Mutating a nanobody against human 2B4

The target was the Ig-like domain of human natural killer cell receptor 2B4: PDKVEKPRLQGQGKILDRGRCQVALSCLVSRDGNVSYAWYRGSKLIQTAGNLTYLDEEVDINGTHTYTCNVSNPVSWESHTLNLT

The starting nanobody, numbered sequentially along its chain, was: EVQLVESGGGLVQPGGSLRLSCAASGFVRLLVSTGWFRQAPGQEREFVALIIPIQRVTDYSDSAKGRFTISRDNAKNTVYLQMNSLKPEDTGVYFCAATAFVEPLRNDKDYDYWGQGTQVTVSS

Predicted complex (target, then binder):
């Protein structure tokens, strides 16, 4: 198979009460067959419910949060890291 | 369903200032990535500035750096473009646009939603 391309991220935040924010992210690759997706919070692999291309997280607006989408196939991998500050 | 409405354009002398507003009607509390573009008659639309609120990232074209400031008021769900030291070359219709991508994108083709534009004229 061909080398995977760097994934692109889509997303938005929604302001909640009490200094919280809902962040919804989607991880996109142009050729999405034969690829595996993984999400990381910082360096920790996280389990997403259902759709592996999608992450929905509640965060502290004042905190620093880092999320990475990793995509891989048998011959390569690529990632995209988003810093929420 | 996202609707963007620009305002604040007008006629100003060289060296003057204007503040443009981009209000996202129909949505409350959404932190959407927003860009400003401008278009002079007979020219292609060109990038001016962008803001990615969930990353606290801003970016500017070379012609805007040092003169323009993009900002966001989350309570009003409004993005502003403060334009200082205006030049006749800044004349054009200014559009705000929104994208779902969370990266600094300068190409207008990467933006999905567009306002109708507000005219800025810099003339003595």
């Amino acid at each position: 198979p061909d080398k995977v391309e760097k994934p692109r991220l889509q997303g938005q935040g929604k302001i909640l009460d009490r200094g919280r924010c809902q962040v919804a992210l989607s991880c996109l690759v142009s050729r999405d067959g034969n690829v595996s997706y993984a999400w990381y919070r910082g360096s920790k692999l996280i389990q997403t419910a259902g759709n592996l291309t999608y992450l929905d997280e509640e965060v502290d607006i004042n905190g620093t949060h880092t999320y990475t989408c990793n995509v891989s196939n048998p011959v390569s991998w690529e990632s995209h890291t988003l810093n929420l500050t | 369903e996202v609707q963007l409405v620009e305002s604040g354009g007008g006629l100003v002398q060289p060296g003057g200032s204007l503040r443009l507003s981009c209000a996202a009607s129909g949505f409350v509390r959404l932190l959407v990535s927003t860009g400003w573009f401008r278009q002079a008659p007979g020219q292609e639309r060109e990038f001016v500035a962008l803001i990615i609120p969930i990353q606290r990232v801003t970016d500017y074209s070379d012609s805007a750096k040092g003169r323009f400031t993009i900002s966001r008021d989350n309570a009003k769900n409004t993005v502003y473009l403060q334009m200082n030291s205006l030049k006749p070359e800044d004349t054009g219709v200014y559009f705000c646009a929104a994208t779902a991508f969370v990266e600094p994108l300068r190409n207008d083709k990467d933006y999905d939603y567009w306002g109708q534009g507000t005219q800025v004229t810099v003339s003595s």

All structures and binding effects here were computed, and confirming them would take experiments.

The first variant combined R29I and V102F in the binder. R29, in CDR1, lay against target I15 and shared a backbone hydrogen bond with it. V102, in CDR3, bonded to the backbone of target L9 and touched L9, G11 and L82. The pair was predicted to be harmful, so the starting design remained the running best. The variant could not be placed reliably on the target. Phenylalanine may have been too bulky for valine's place, though R29I could also have been responsible.

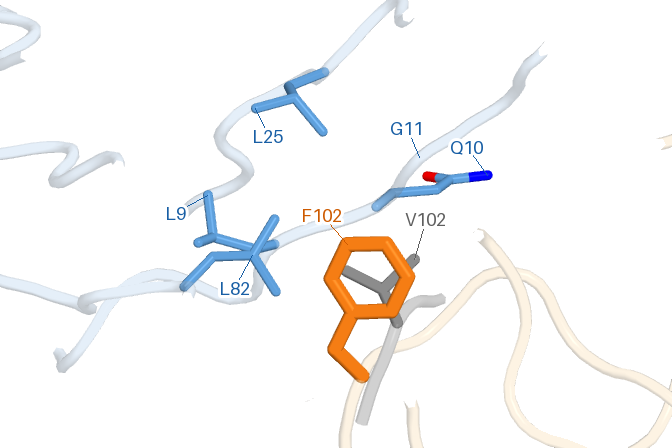
V102F is shown with the old side chain in gray, the new one in orange, and target L9, Q10, G11, L25 and L82 in blue. Only one of the repeated predictions is pictured each time, with dashes for its possible hydrogen bonds; the text counts only contacts that most of the models share.

Next came L30V and E103K. Binder L30 only grazed target Q12, G13 and K14, while E103 in CDR3 formed a salt bridge with target R8. Predicted affinity fell, and both mutations were dropped. No dependable bound structure emerged, but a plausible cause was the charge reversal, which would set a positive lysine beside a positive arginine.

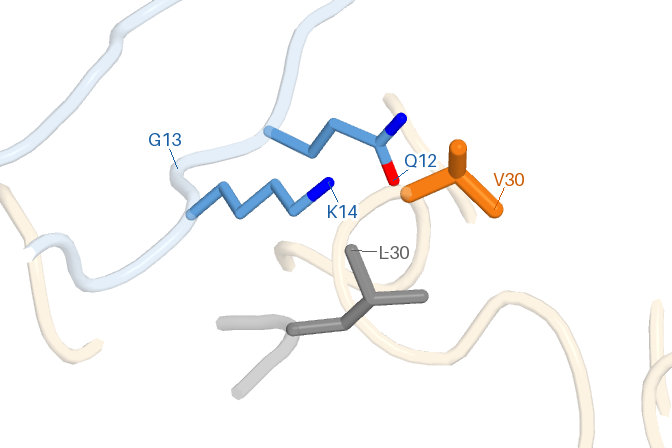
L30V is overlaid on the earlier design's pose, beside target Q12, G13 and K14.

I54L was paired with F101W. In CDR2, I54 rested on target L84, and in CDR3, F101 lay against target R8 and Q10. This variant was expected to enhance affinity and became the running best. Binder L54 now met target G11, Q12 and V23. W101 kept the old ring's partners and added target L9, while neighbouring V102 traded its packing on L9 for Q10. The larger indole probably covered more of the strand, and leucine's different branching may have helped, but neither mutation was tested alone.

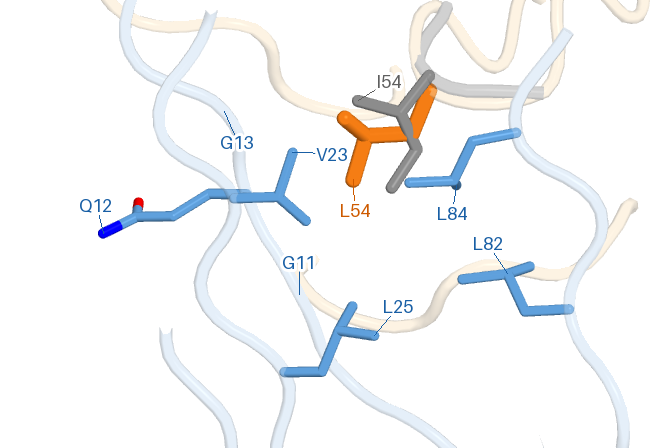
I54L is shown among target G11, Q12, G13, V23, L25, L82 and L84.

The following variant carried R29Y and W101S. Binder R29 held its backbone bond to target I15, and W101 spanned target R8, L9 and Q10. Predicted affinity fell sharply, leaving the running best unchanged. The binding geometry was too uncertain to read. Serine offers little of tryptophan's broad, flat surface, so lost packing was a reasonable suspect, although the tyrosine may have contributed.

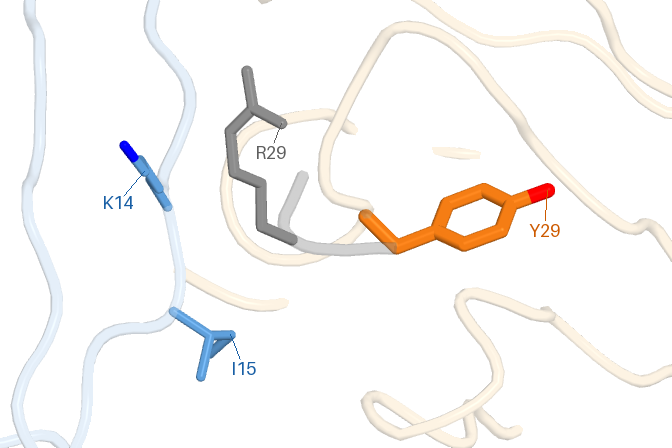
R29Y is laid onto the earlier design's pose, near target K14 and I15.

V28T and L30I both altered CDR1. V28 had no lasting contact with the target, and L30 just brushed target Q12 and G13. The pair was predicted to be helpful and was carried forward. Binder T28 still made no consistent contact, whereas I30 settled against target K14. Isoleucine branches close to the backbone and favors an extended chain, which may have suited a loop lying along a target strand. An indirect effect of T28 remained possible.

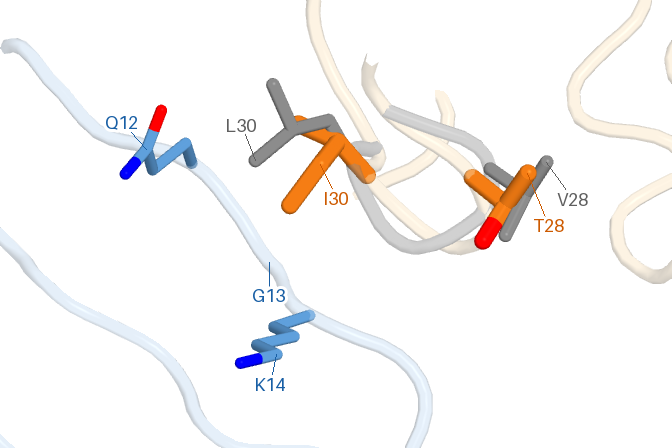
L30I and V28T are shown with target Q12, G13 and K14.

V32A was then tried with R56G. In CDR1, V32 scarcely reached target Q12. In CDR2, R56 hydrogen-bonded to the backbones of target I61 and T85 and leaned on T85. The variant was expected to reduce affinity and was set aside. The binder shifted: A32 touched target G11, I30 gained packing and a backbone bond at target G13, and R29 left target I15 and a salt bridge with D17 to bond with Q12. G56 hardly met T85, suggesting that losing the arginine's bonds outweighed the gains in this setting.

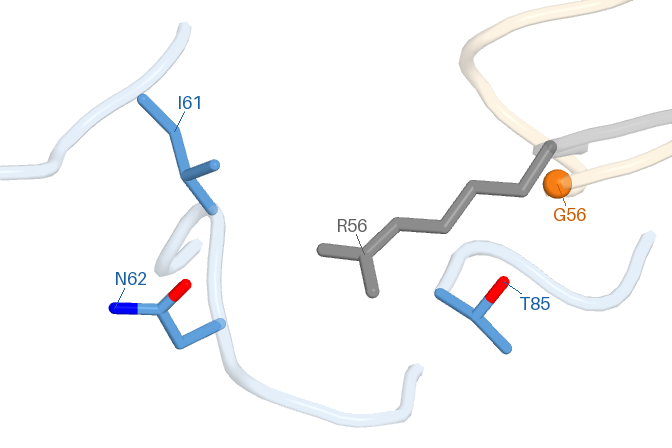
R56G is shown beside target I61, N62 and T85.

Another variant joined R29V to L31W. Binder R29 had its backbone bond and packing with target I15, plus the salt bridge to D17. Binder L31 bonded to the backbone of target G13 and lay against G13 and I15. The pair was predicted to be very harmful and was discarded. No trustworthy pose was found. Tryptophan may have crowded the closely paired backbones, and valine could not have kept the salt bridge.

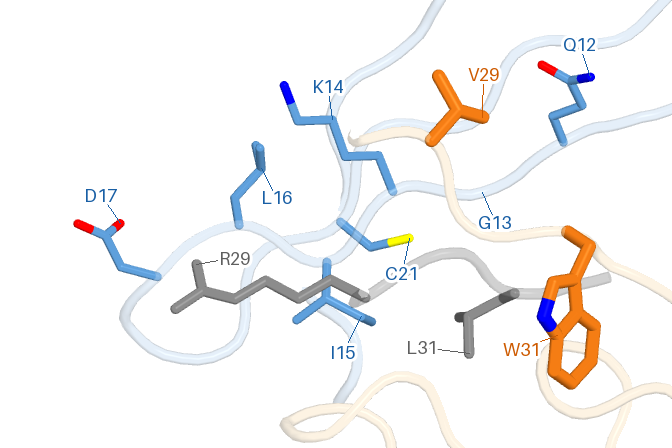
L31W and R29V are shown with target Q12 through D17 and C21.

L54P and V102I followed. Binder L54 touched target G11, Q12 and V23, while V102 bonded to the backbone of target L9 and contacted Q10, G11 and L82. Predicted affinity dropped steeply, so neither was kept. The complex had no well-defined arrangement. Proline restricts the backbone and lacks an amide hydrogen, so it may have distorted CDR2, and even isoleucine's extra carbon may have been too much at 102.

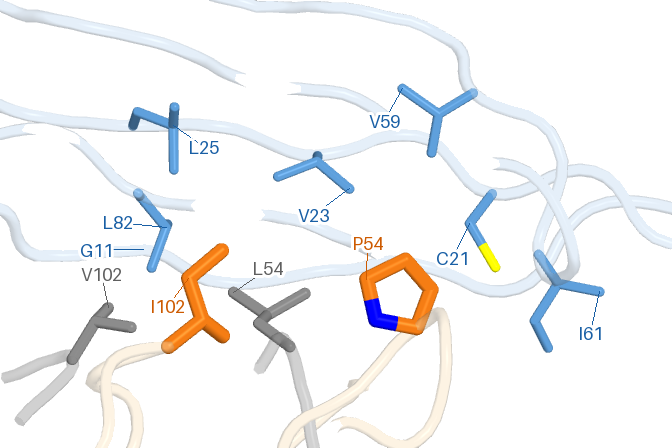
V102I and L54P are shown with target G11, C21, V23, L25, V59, I61 and L82.

The same binder positions were mutated to L54D and V102N, again replacing the leucine by target V23 and the valine by target L82. This variant was expected to reduce affinity greatly, and the running best stood. Its position on the target was unresolved. Both new side chains are polar, and shedding their water to lie against such greasy neighbours would probably be costly.

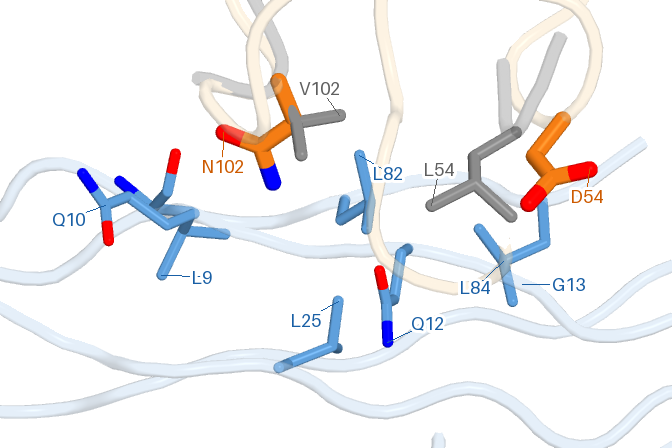
V102N and L54D are superimposed on the earlier design's pose, with target L9, Q10, Q12, G13, L25, L82 and L84.

I30F and L54F introduced aromatic rings where binder I30 touched target K14 and L54 touched target G11, Q12 and V23. The combination was predicted to be strongly harmful and was not retained. F54 kept leucine's partners, added target L82 and L84, and bonded to the backbone of T85. However, F30 only skimmed target G13 and I15, and binder R29, R56 and N74 lost their respective links to target D17, I61 and I15. Accommodating the rings may have pulled other parts of the interface apart.

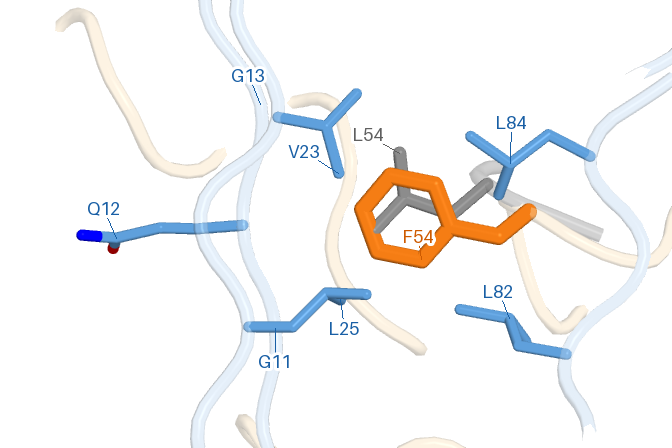
L54F is shown among target G11, Q12, G13, V23, L25, L82 and L84.

I30Q came with L31A. Binder I30 rested on target K14, and L31 had its backbone bond to target G13 and its packing against G13 and I15. Predicted affinity fell a long way, and the variant was dropped. Q30 touched target G13, but A31 had no stable contact, and binder R29 let go of target I15 and D17. Alanine can make the same backbone bonds as leucine, so their loss suggested that the larger nonpolar side chains had been holding CDR1 in position.

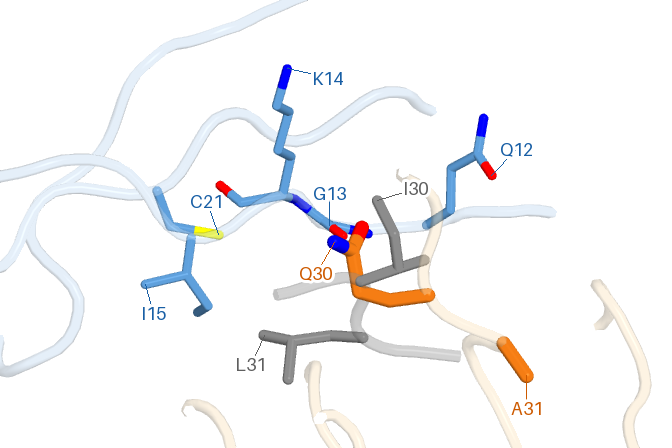
I30Q and L31A are shown with target Q12, G13, K14, I15 and C21.

L54F was next combined with A100Q. Binder L54 contacted target G11, Q12 and V23, while A100 in CDR3 touched target Q10 and bonded to the backbone of G11. A large reduction in affinity was predicted, so the running best stayed. Q100 kept alanine's contacts, and F54 met target Q12, G13, V23 and L84. Binder I30 lost target K14, and R56 lost its bond to target I61. That bond vanished in both variants containing F54, hinting that the ring displaced CDR2.

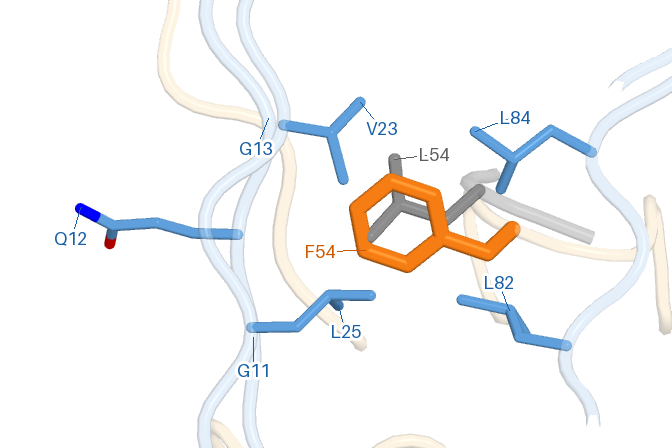
L54F is drawn for this variant with target G11, Q12, G13, V23, L25, L82 and L84.

V32A was also tried alongside S33Q. Binder V32 only brushed target Q12, and S33 had no persistent partner. Predicted affinity rose, making this the running best. A32 packed against target G11 and formed a backbone bond with it, while Q33 made no regular contact. Binder I30 and L54 gained backbone bonds to target G13 and T85 respectively, L31 touched target Q12, and R29 gave up target I15 and D17. The smaller alanine probably let CDR1 approach the strand, where glycine leaves the backbone accessible. Still, V32A had accompanied a predicted loss with R56G, so it could not take sole credit.

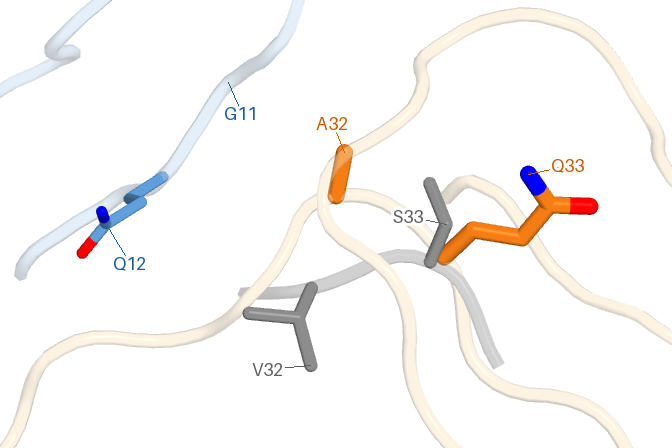
V32A and S33Q are shown beside target G11 and Q12.

R56G was then paired with A100L. Binder R56 now touched target T85 and bonded to its backbone, and A100 retained its contacts with target Q10 and G11. The pair was predicted to be harmless but offered no clear gain, and it was not adopted. G56 barely reached T85, while L100 kept alanine's contacts and added target Q12. Binder I30 gained packing on target G13, and L31 lost it on Q12. Leucine may have offset the missing arginine, or R56 may have mattered less without its bond to target I61.

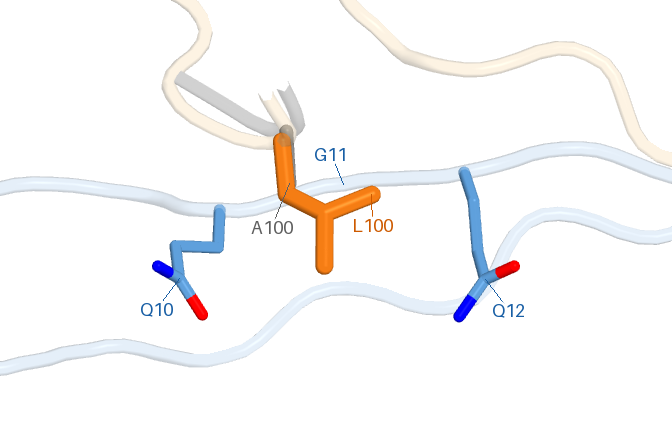
A100L is shown with target Q10, G11 and Q12.

L54K and W101R each added a positive charge. Binder L54 shared a backbone bond with target T85, and W101 covered target R8, L9, Q10 and L28. The variant was expected to reduce affinity severely and was rejected. It yielded no credible binding pose. Arginine at 101 might have been repelled by target R8, while lysine at 54 would have brought charge near a largely nonpolar patch.

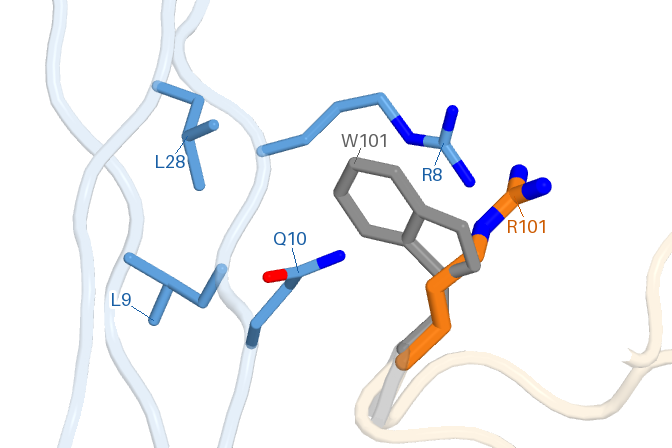
W101R is placed on the earlier design's pose, with target R8, L9, Q10 and L28.

R29F was tested with A100F. Binder R29 made only glancing contact with target Q12, G13, K14, A24 and D56, while A100 touched target Q10 and bonded to the backbone of G11. Predicted affinity fell heavily, and the running best was kept. F29 grazed target Q12, and F100 preserved alanine's contacts while adding Q12. Binder L31 gained packing on target G13, but A32 lost both its bond and its packing with G11. A rigid ring at 100 may have pushed CDR1 away where leucine had not, though R29F could have shared the blame.

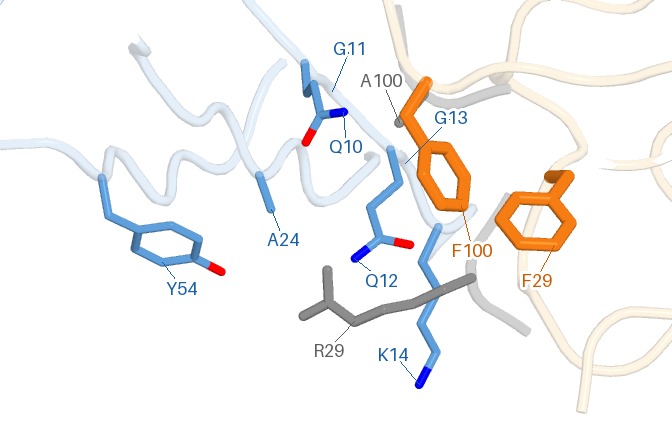
A100F and R29F are shown with target Q10 through K14, A24 and Y54.

The best design overall carried V28T, L30I, V32A, S33Q, I54L and F101W. Its predicted affinity was far above that of the starting nanobody, with moderate confidence in the modelled interface. Its sequence was: EVQLVESGGGLVQPGGSLRLSCAASGFTRILAQTGWFRQAPGQEREFVALIIPLQRVTDYSDSAKGRFTISRDNAKNTVYLQMNSLKPEDTGVYFCAATAWVEPLRNDKDYDYWGQGTQVTVSS

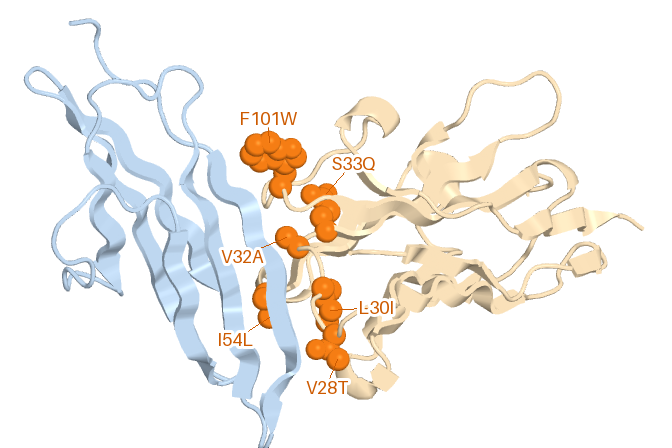
The whole final complex is shown with the target in pale blue, the binder in pale orange, and side chains that differ from the start as orange spheres.

The predictions favored a binder that paired its backbone with the target's: binder V102 with target L9, A32 and A100 with target G11, I30 with target G13, and L54 with target T85. Around those bonds they favored aliphatic side chains at binder 30 and 31, a small one at 32, leucine at 54, and a compact valine at 102 against target L82. A broad aromatic at 101 covered target R8 to Q10 and L28, and an acid at 103 complemented target R8. Binder Q55, R56 and framework N74 completed the interface at target L82, T85 and I15 respectively, although R56 could be given up when A100L came with it.

The predictions disfavored variants with positive charge near target R8, serine at 101, polar residues at 30, 54 or 102, alanine at 31, proline at 54, larger residues at 102, or aromatic rings at 29, 30, 31, 54 or 100. Every variant that replaced binder R29 also fared worse. Because mutations came in pairs, these preferences were inferences, but together they pointed to side chains that fit without prying the paired backbones apart.